The target is bacterial aspartate 1-decarboxylase.

Target sequence: MLRCFLRAKIHRAMLTGADRDYIGSISIDPALLRAADIAPFEQVDVYNVDNGERLTTYAIEGKPGEICLNGAAACKGEPGQRVIIAAYAYLTPEDVPALAPRVVICGPGNVMIAPQ

Starting minibinder sequence: NREEERERFVREIIEDLREAGYTKEEIIEEVRQHAEIMVKYDPSVKELFSTAEELFELYLEILKEQ

The two are predicted to dock like this:
């Protein structure tokens, strides 16, 4: 039996754009993706702290500092708003004790300030 | 006192970056790449700084002291 667990979270990310005319996705600073161990095209949930909106989409590589909601996702936020980007994993009971969720914290301008 | 707030803001970020393991050179590069985004989009930065140049120059000034 597989159960769904939080695997990674990018916390306090600031939206830098919303592009309705691009393919549905979320563009994310590659340094944040690497720190969270989120691959391009991996499914993520996005929780908008400022307006309470939630969506499911997939990650793509953006520019340094960029967090941009693309396509239909662009209706769920505006530049300057804060979001949580979460990735989940399906685990067997045997793998659950080894789970160590990766938490990445954004400072001003989406500069990564934790973890190292 | 706005100038004191500006300096405190920058010193706190530099400390956070040093604690996260950034070298001085890495801090300069990160701020260079992110200063425009900080001033343009970050509400906490927009209260204190009007331009990316203004923000970046204060970072450089404080890092010189160290």
């Amino acid at each position: 039996m597989l159960r769904c667990f939080l695997r990674a979270k990018i916390h306090r990310a600031m939206l830098t754009g919303a592009d309705r005319d691009y393919i549905g996705s979320i563009s994310i600073d590659p340094a944040l993706l690497r720190a969270a161990d989120i691959a391009p095209f991996e499914q993520v949930d996005v929780y908008n702290v400022d307006n309470g909106e939630r969506l499911t989409t997939y990650a793509i590589e953006g520019k340094p500092g960029e967090i941009c909601l693309n396509g239909a996702a662009a209706c769920k936020g505006e530049p300057g708003q804060r979001v949580i980007i979460a990735a989940y994993a399906y685990l067997t009971p045997e793998d659950v004790p080894a789970l160590a969720p990766r938490v990445v914290i954004c400072g001003p301008g989406n500069v990564m300030i934790a973890p190292q | 006192n706005r100038e004191e707030e500006r300096e405190r803001f920058v010193r706190e970020i530099i400390e956070d970056l040093r604690e996260a393991g950034y070298t001085k050179e890495e801090i300069i590069e990160e701020v260079r790449q992110h200063a425009e985004i900080m001033v343009k989009y970050d509400p906490s930065v927009k209260e204190l700084f009007s331009t990316a140049e203004e923000l970046f120059e204060l970072y450089l000034e404080i890092l010189k002291e160290q």

All structures and binding outcomes described here come from computation, not from experiment.

Q: What happens with M38Y, in the binder's second helix?

A: The mutant ranks lower than the starting design, which remains the parent. Binder Met38 rests against target Pro108 and Gly109, whereas the tyrosine version cannot be placed reliably. A rigid ring may fit this loop less well than a flexible chain.

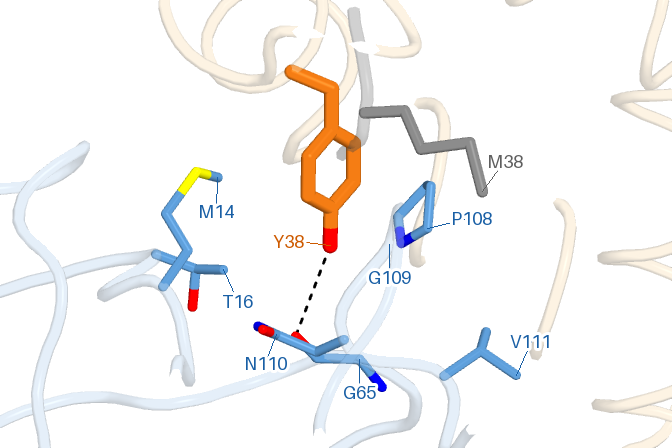
M38Y, with the old side chain in gray, the new one in orange and target residues, including Pro108 and Gly109, in blue. Only one of the repeated predictions is pictured each time, with dashes for its possible hydrogen bonds; a bond that most other predictions lack is treated as absent in the text.

Q: How do two leucines in that helix, I37L/M38L, compare?

A: They are far inferior by the score. In the parent, Ile37 touches target Gly65 while Met38 meets the target's Pro108 loop. The mutant's binding position is uncertain, suggesting that hydrophobicity alone is not enough, though neither substitution can be singled out.

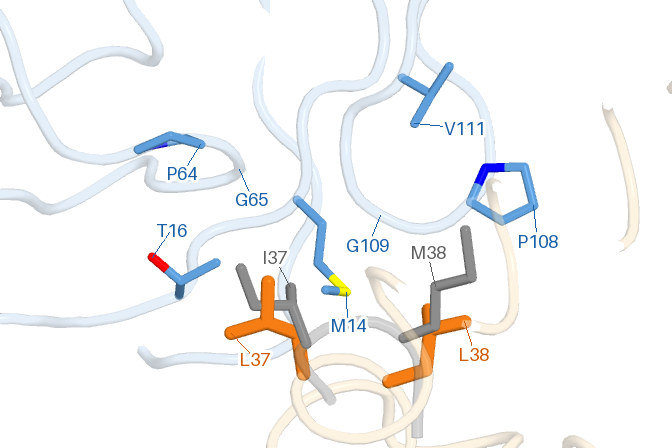
I37L/M38L near target Gly65, Pro108 and Gly109.

Q: What does I13Q do in the first helix?

A: It is predicted to be beneficial, and this mutant becomes the parent. Both side chains lie against target Pro108, so the contacts don't explain the gain. One possibility is that glutamine, lacking isoleucine's branch next to the backbone, sits more comfortably in a helix.

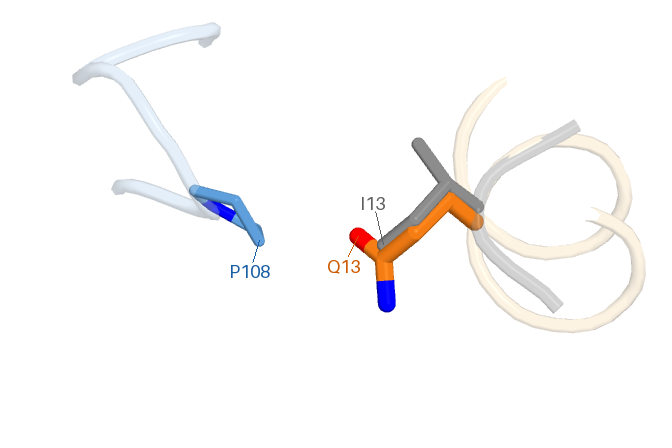
I13Q beside target Pro108.

Q: Back in the second helix, what about M38W?

A: This mutant ranks far lower. Methionine's fit against target Pro108 and Gly109 gives way to a complex that cannot be modelled with confidence. Tryptophan is probably too bulky to sit so close to the target's backbone.

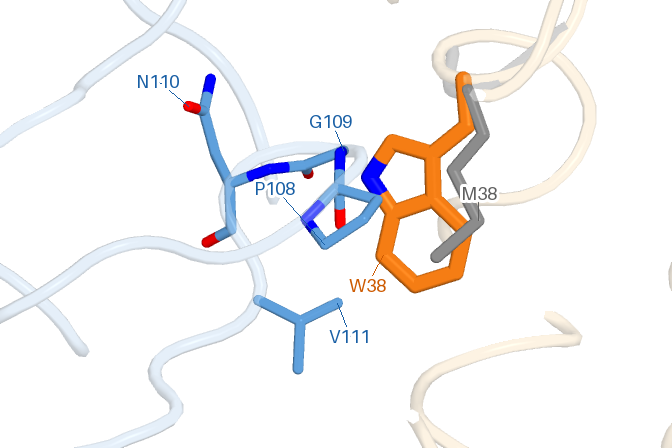
M38W laid onto the parent's pose, near target Pro108, Gly109 and Val111.

Q: How does L17M, in the first helix, fare?

A: It is superior by the score and is carried forward. Binder Leu17 only grazes target Val111, Met112 and Ile113, while the new methionine settles against Val111. Its longer reach seems to close a gap between hydrophobic surfaces.

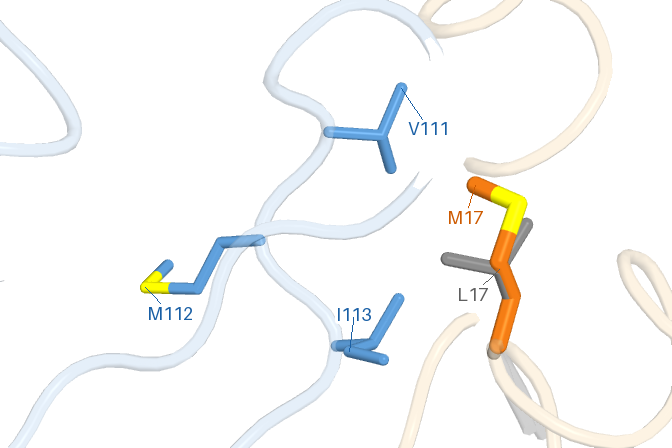
L17M with target Val111, Met112 and Ile113.

Q: What comes of A20Y/E30V, which changes both the first and second helices?

A: The pair is predicted to strengthen binding greatly, giving a new parent. Binder Ala20 reaches only target Ile113, but tyrosine covers target Met112 too. At binder position 30, valine keeps the contact with target Val111 while removing a charge beside that nonpolar side chain.

Elsewhere, binder Asp16 gains target Ile113 and binder Ile37 gains target Thr16, while binder His34 and Met38 lose target Val111 and Pro108, respectively. Both substitutions plausibly improve hydrophobic packing, but this mutant cannot divide the credit.

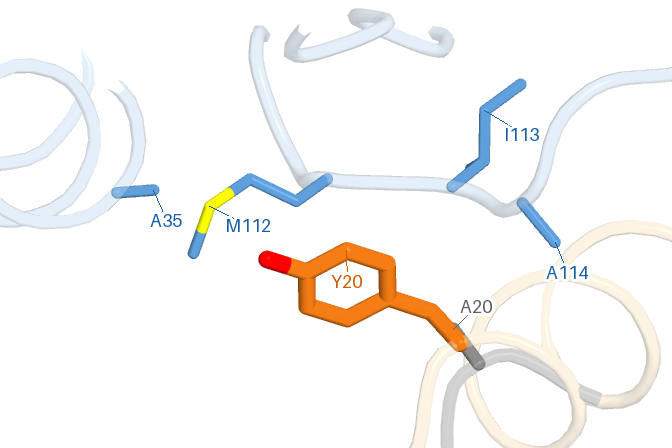
A20Y beside target Met112, Ile113 and Ala114.

Q: What if Y20M exchanges that ring for a flexible chain?

A: The mutant ranks lower. Binder Met20 still meets target Met112 and Ile113, and adds Ala114. Among other shifts, though, binder Tyr22 stops packing against target Met112, and binder His34 loses its hydrogen bond to the backbone of target Gly65. The ring may help seat the surrounding interface.

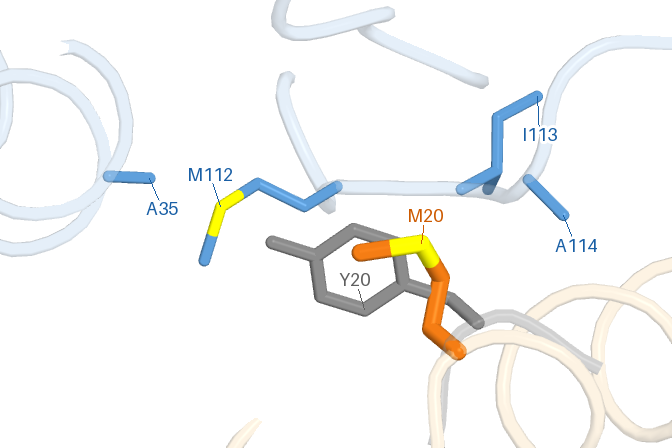
Y20M with target Met112, Ile113 and Ala114.

Q: How does a smaller side chain, M38V, do in the second helix?

A: It is predicted to be strongly deleterious. Valine touches target Pro108 and Gly109, where the parent's methionine now touches only Gly109, so the contacts offer no explanation. A short, branched residue may fill the space poorly or suit the helix less well.

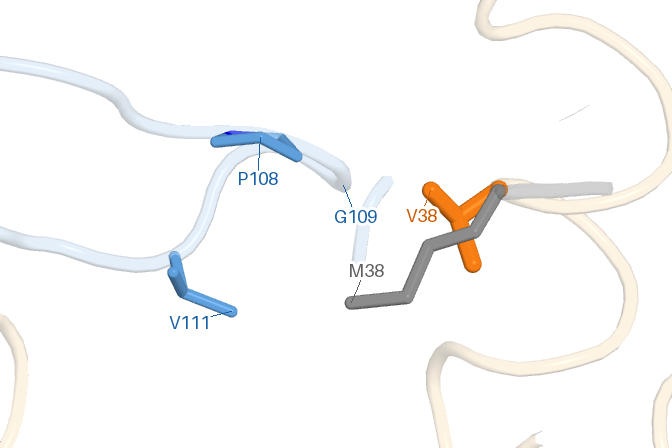
M38V near target Pro108, Gly109 and Val111.

Q: What is the effect of Q13M in the first helix?

A: It is predicted to be neutral, and the parent keeps Gln13. Methionine leans on target Pro108 just as glutamine does, suggesting that the polar amide is not essential.

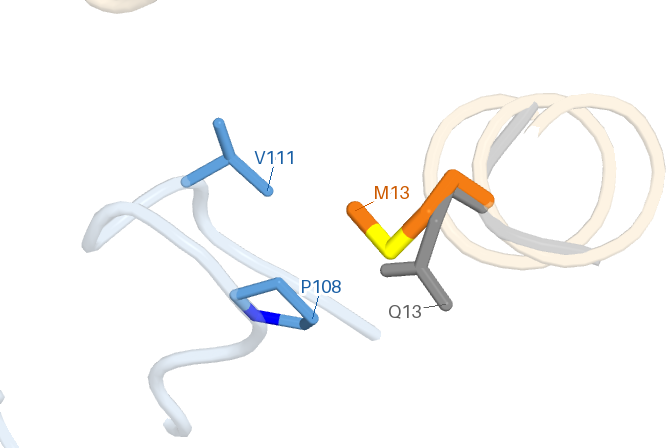
Q13M with target Pro108 and Val111.

Q: What about D42N/V45I, in the binder's second loop and third helix?

A: The mutant is far inferior by the score. Binder Asn42 preserves aspartate's contacts with target Met14 and Pro108 and its hydrogen bond to the backbone of target Gly109. Being uncharged, however, it loses the salt bridge to target Arg82. Added packing, including binder Ile45 against target Pro108, which valine only brushes, does not compensate. The missing charge is the likely cause, although it is not tested alone.

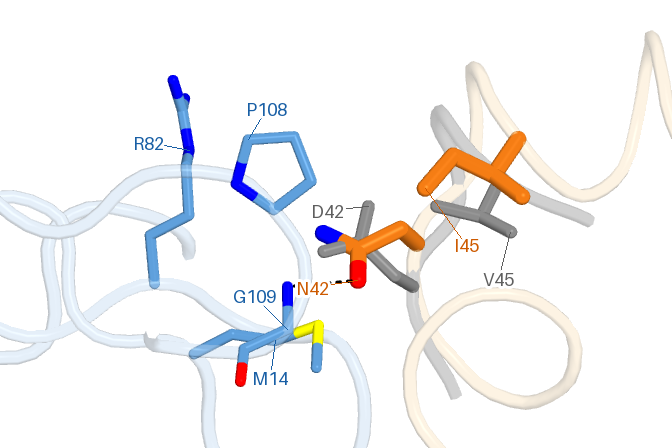
D42N/V45I among target Met14, Arg82, Pro108 and Gly109.

Q: Where does E15D/I37Q, in the first and second helices, land?

A: It ranks far lower than the parent. Binder position 15 has no stable contact with the target in either form. Binder Gln37 keeps target Thr16 but loses Gly65, and binder Tyr41 and Asp42 both come away from target Met14. A polar side chain at position 37 may unsettle this patch, though aspartate could also destabilize the first helix.

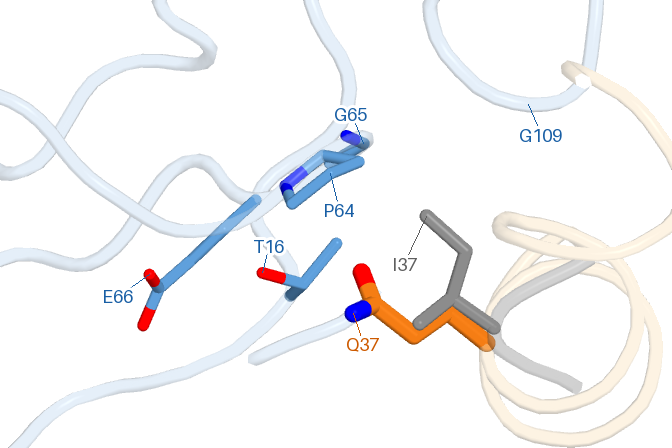
I37Q near target Thr16, Pro64 and Gly65.

Q: What does Y20D/S44W do in the first and third helices?

A: It is predicted to weaken binding sharply. Binder Asp20 keeps target Ile113 and hydrogen-bonds to the backbone of target Ala114, but gives up Met112. Nearby binder residues Asp16, Met17 and Tyr22 lose packing too. Binder Trp44 finds no lasting contact, where serine skims target Pro108. The new hydrogen bond seems a poor trade for hydrophobic coverage, though either substitution may contribute.

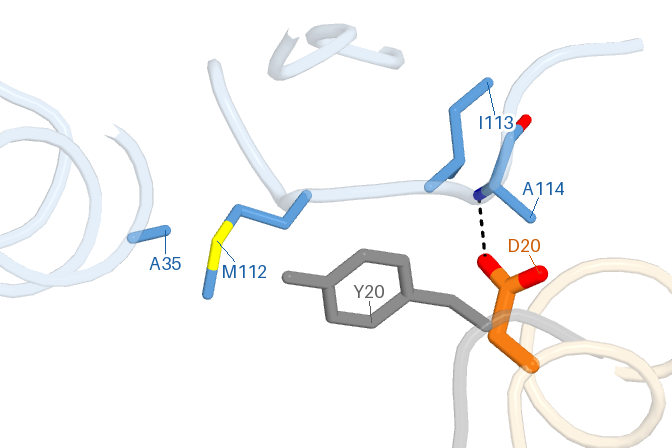
Y20D beside target Met112, Ile113 and Ala114.

Q: What happens when Y20A alone restores the original alanine?

A: The mutant ranks far lower. Alanine touches target Ile113 and Ala114 but not Met112, and binder His34 loses its hydrogen bond to target Gly65. With binder Val30 still present, this isolates the tyrosine as important, probably for the broad surface it offers.

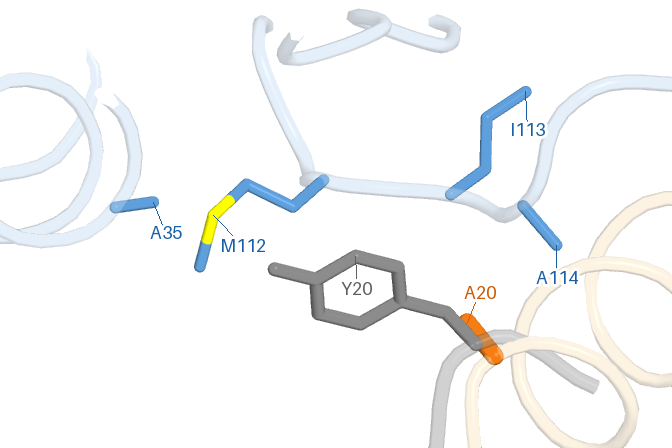
Y20A with target Met112, Ile113 and Ala114.

Q: And with a second change in the first helix, D16L/Y20A?

A: This pair is predicted to be strongly deleterious. The parent's Asp16 and Tyr20 both lie against target Ile113, while the mutant has no dependable placement. Leucine does not make up for the missing ring, and its own effect is unclear.

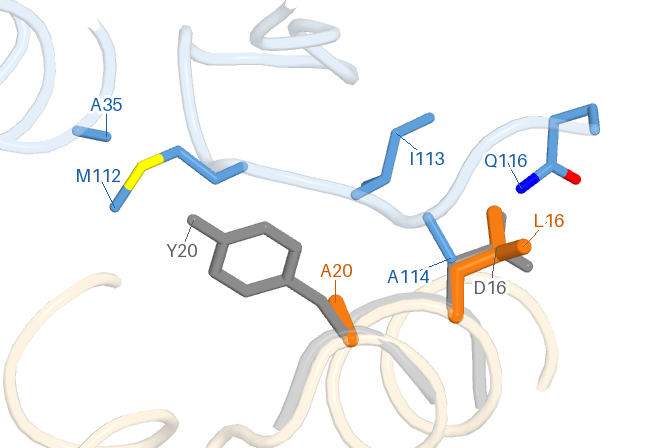
D16L/Y20A laid onto the parent's pose, near target Met112, Ile113 and Gln116.

Q: How about Y20A/Y22F, which extends into the binder's first loop?

A: By the score, it is far inferior. Binder Ala20 retains only target Ile113. Binder Phe22, lacking tyrosine's hydroxyl, loses the hydrogen bond to the backbone of target Met112 and scarcely reaches that residue. Since Y20A is very costly alone, the hydroxyl's share remains uncertain.

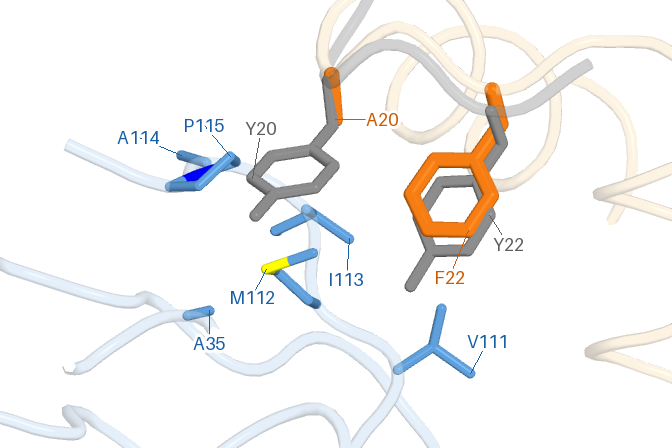
Y20A/Y22F beside target Val111, Met112 and Ile113.

Q: How does Q13L, in the first helix, compare with the parent?

A: It ranks about level, so Gln13 stays. Leucine keeps target Pro108 and adds Val111 without evident benefit. Glutamine, methionine and leucine all favor helices, which fits the idea that isoleucine's branching is its drawback here.

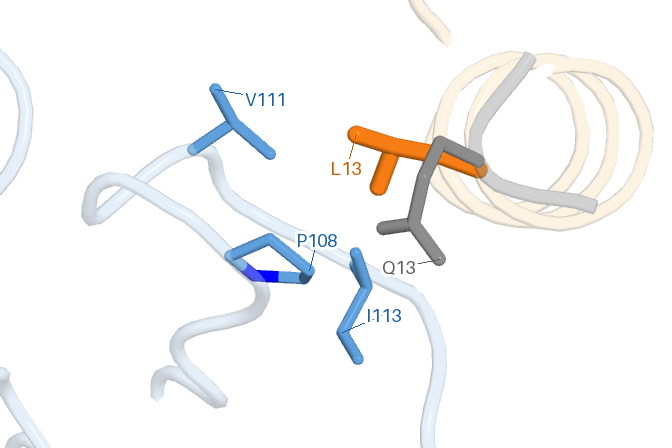
Q13L with target Pro108, Val111 and Ile113.

Q: What does Y22R do in the binder's first loop?

A: Binding is predicted to weaken greatly. Arginine still hydrogen-bonds to the backbone of target Met112 but no longer packs against that residue, and binder His34 loses its bond to target Gly65. This site appears to need the aromatic surface as well as a hydrogen-bond donor.

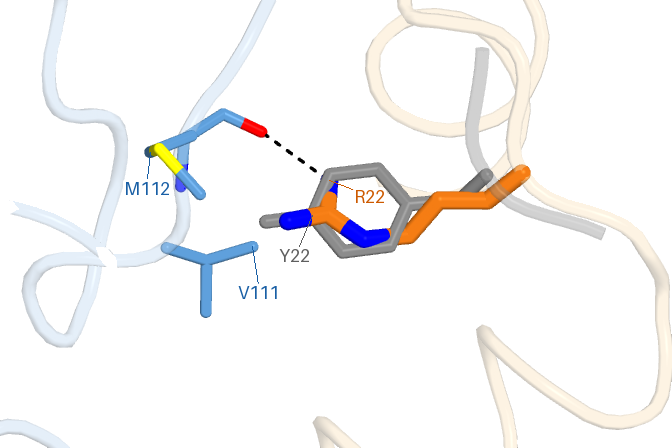
Y22R beside target Val111 and Met112.

The best design overall carries I13Q/L17M/A20Y/E30V. It ranks far higher than the start, and its interface is predicted with confidence.

Final sequence: NREEERERFVREQIEDMREYGYTKEEIIEVVRQHAEIMVKYDPSVKELFSTAEELFELYLEILKEQ

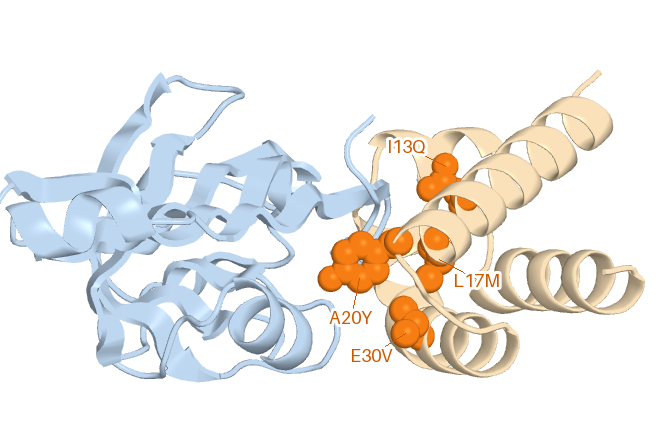
The final complex, with the target in pale blue, the binder in pale orange and side chains that differ from the start as orange spheres.

The predictions favor a binder that covers the target's stretch from Pro108 to Ala114 with well-fitted, largely nonpolar side chains. Binder Tyr20 spans target Met112 and Ile113, binder Tyr22 combines packing with a backbone hydrogen bond at target Met112, and binder Met17 and Val30 meet target Val111, although Val30 is never tested alone. Binder position 13, against target Pro108, accepts glutamine, methionine or leucine.

On the neighboring patch, they favor keeping binder Ile37 against target Thr16 and Gly65, flexible binder Met38 against target Gly109, and a negative charge at binder position 42 facing target Arg82. The evidence for positions 37 and 42 comes only from paired substitutions. Binder His34 and Tyr41 also line the modelled interface but are never varied. The changes to avoid are aromatic or short, branched residues at binder position 38, removal of the ring at 20 or 22, and probably loss of the charge at 42.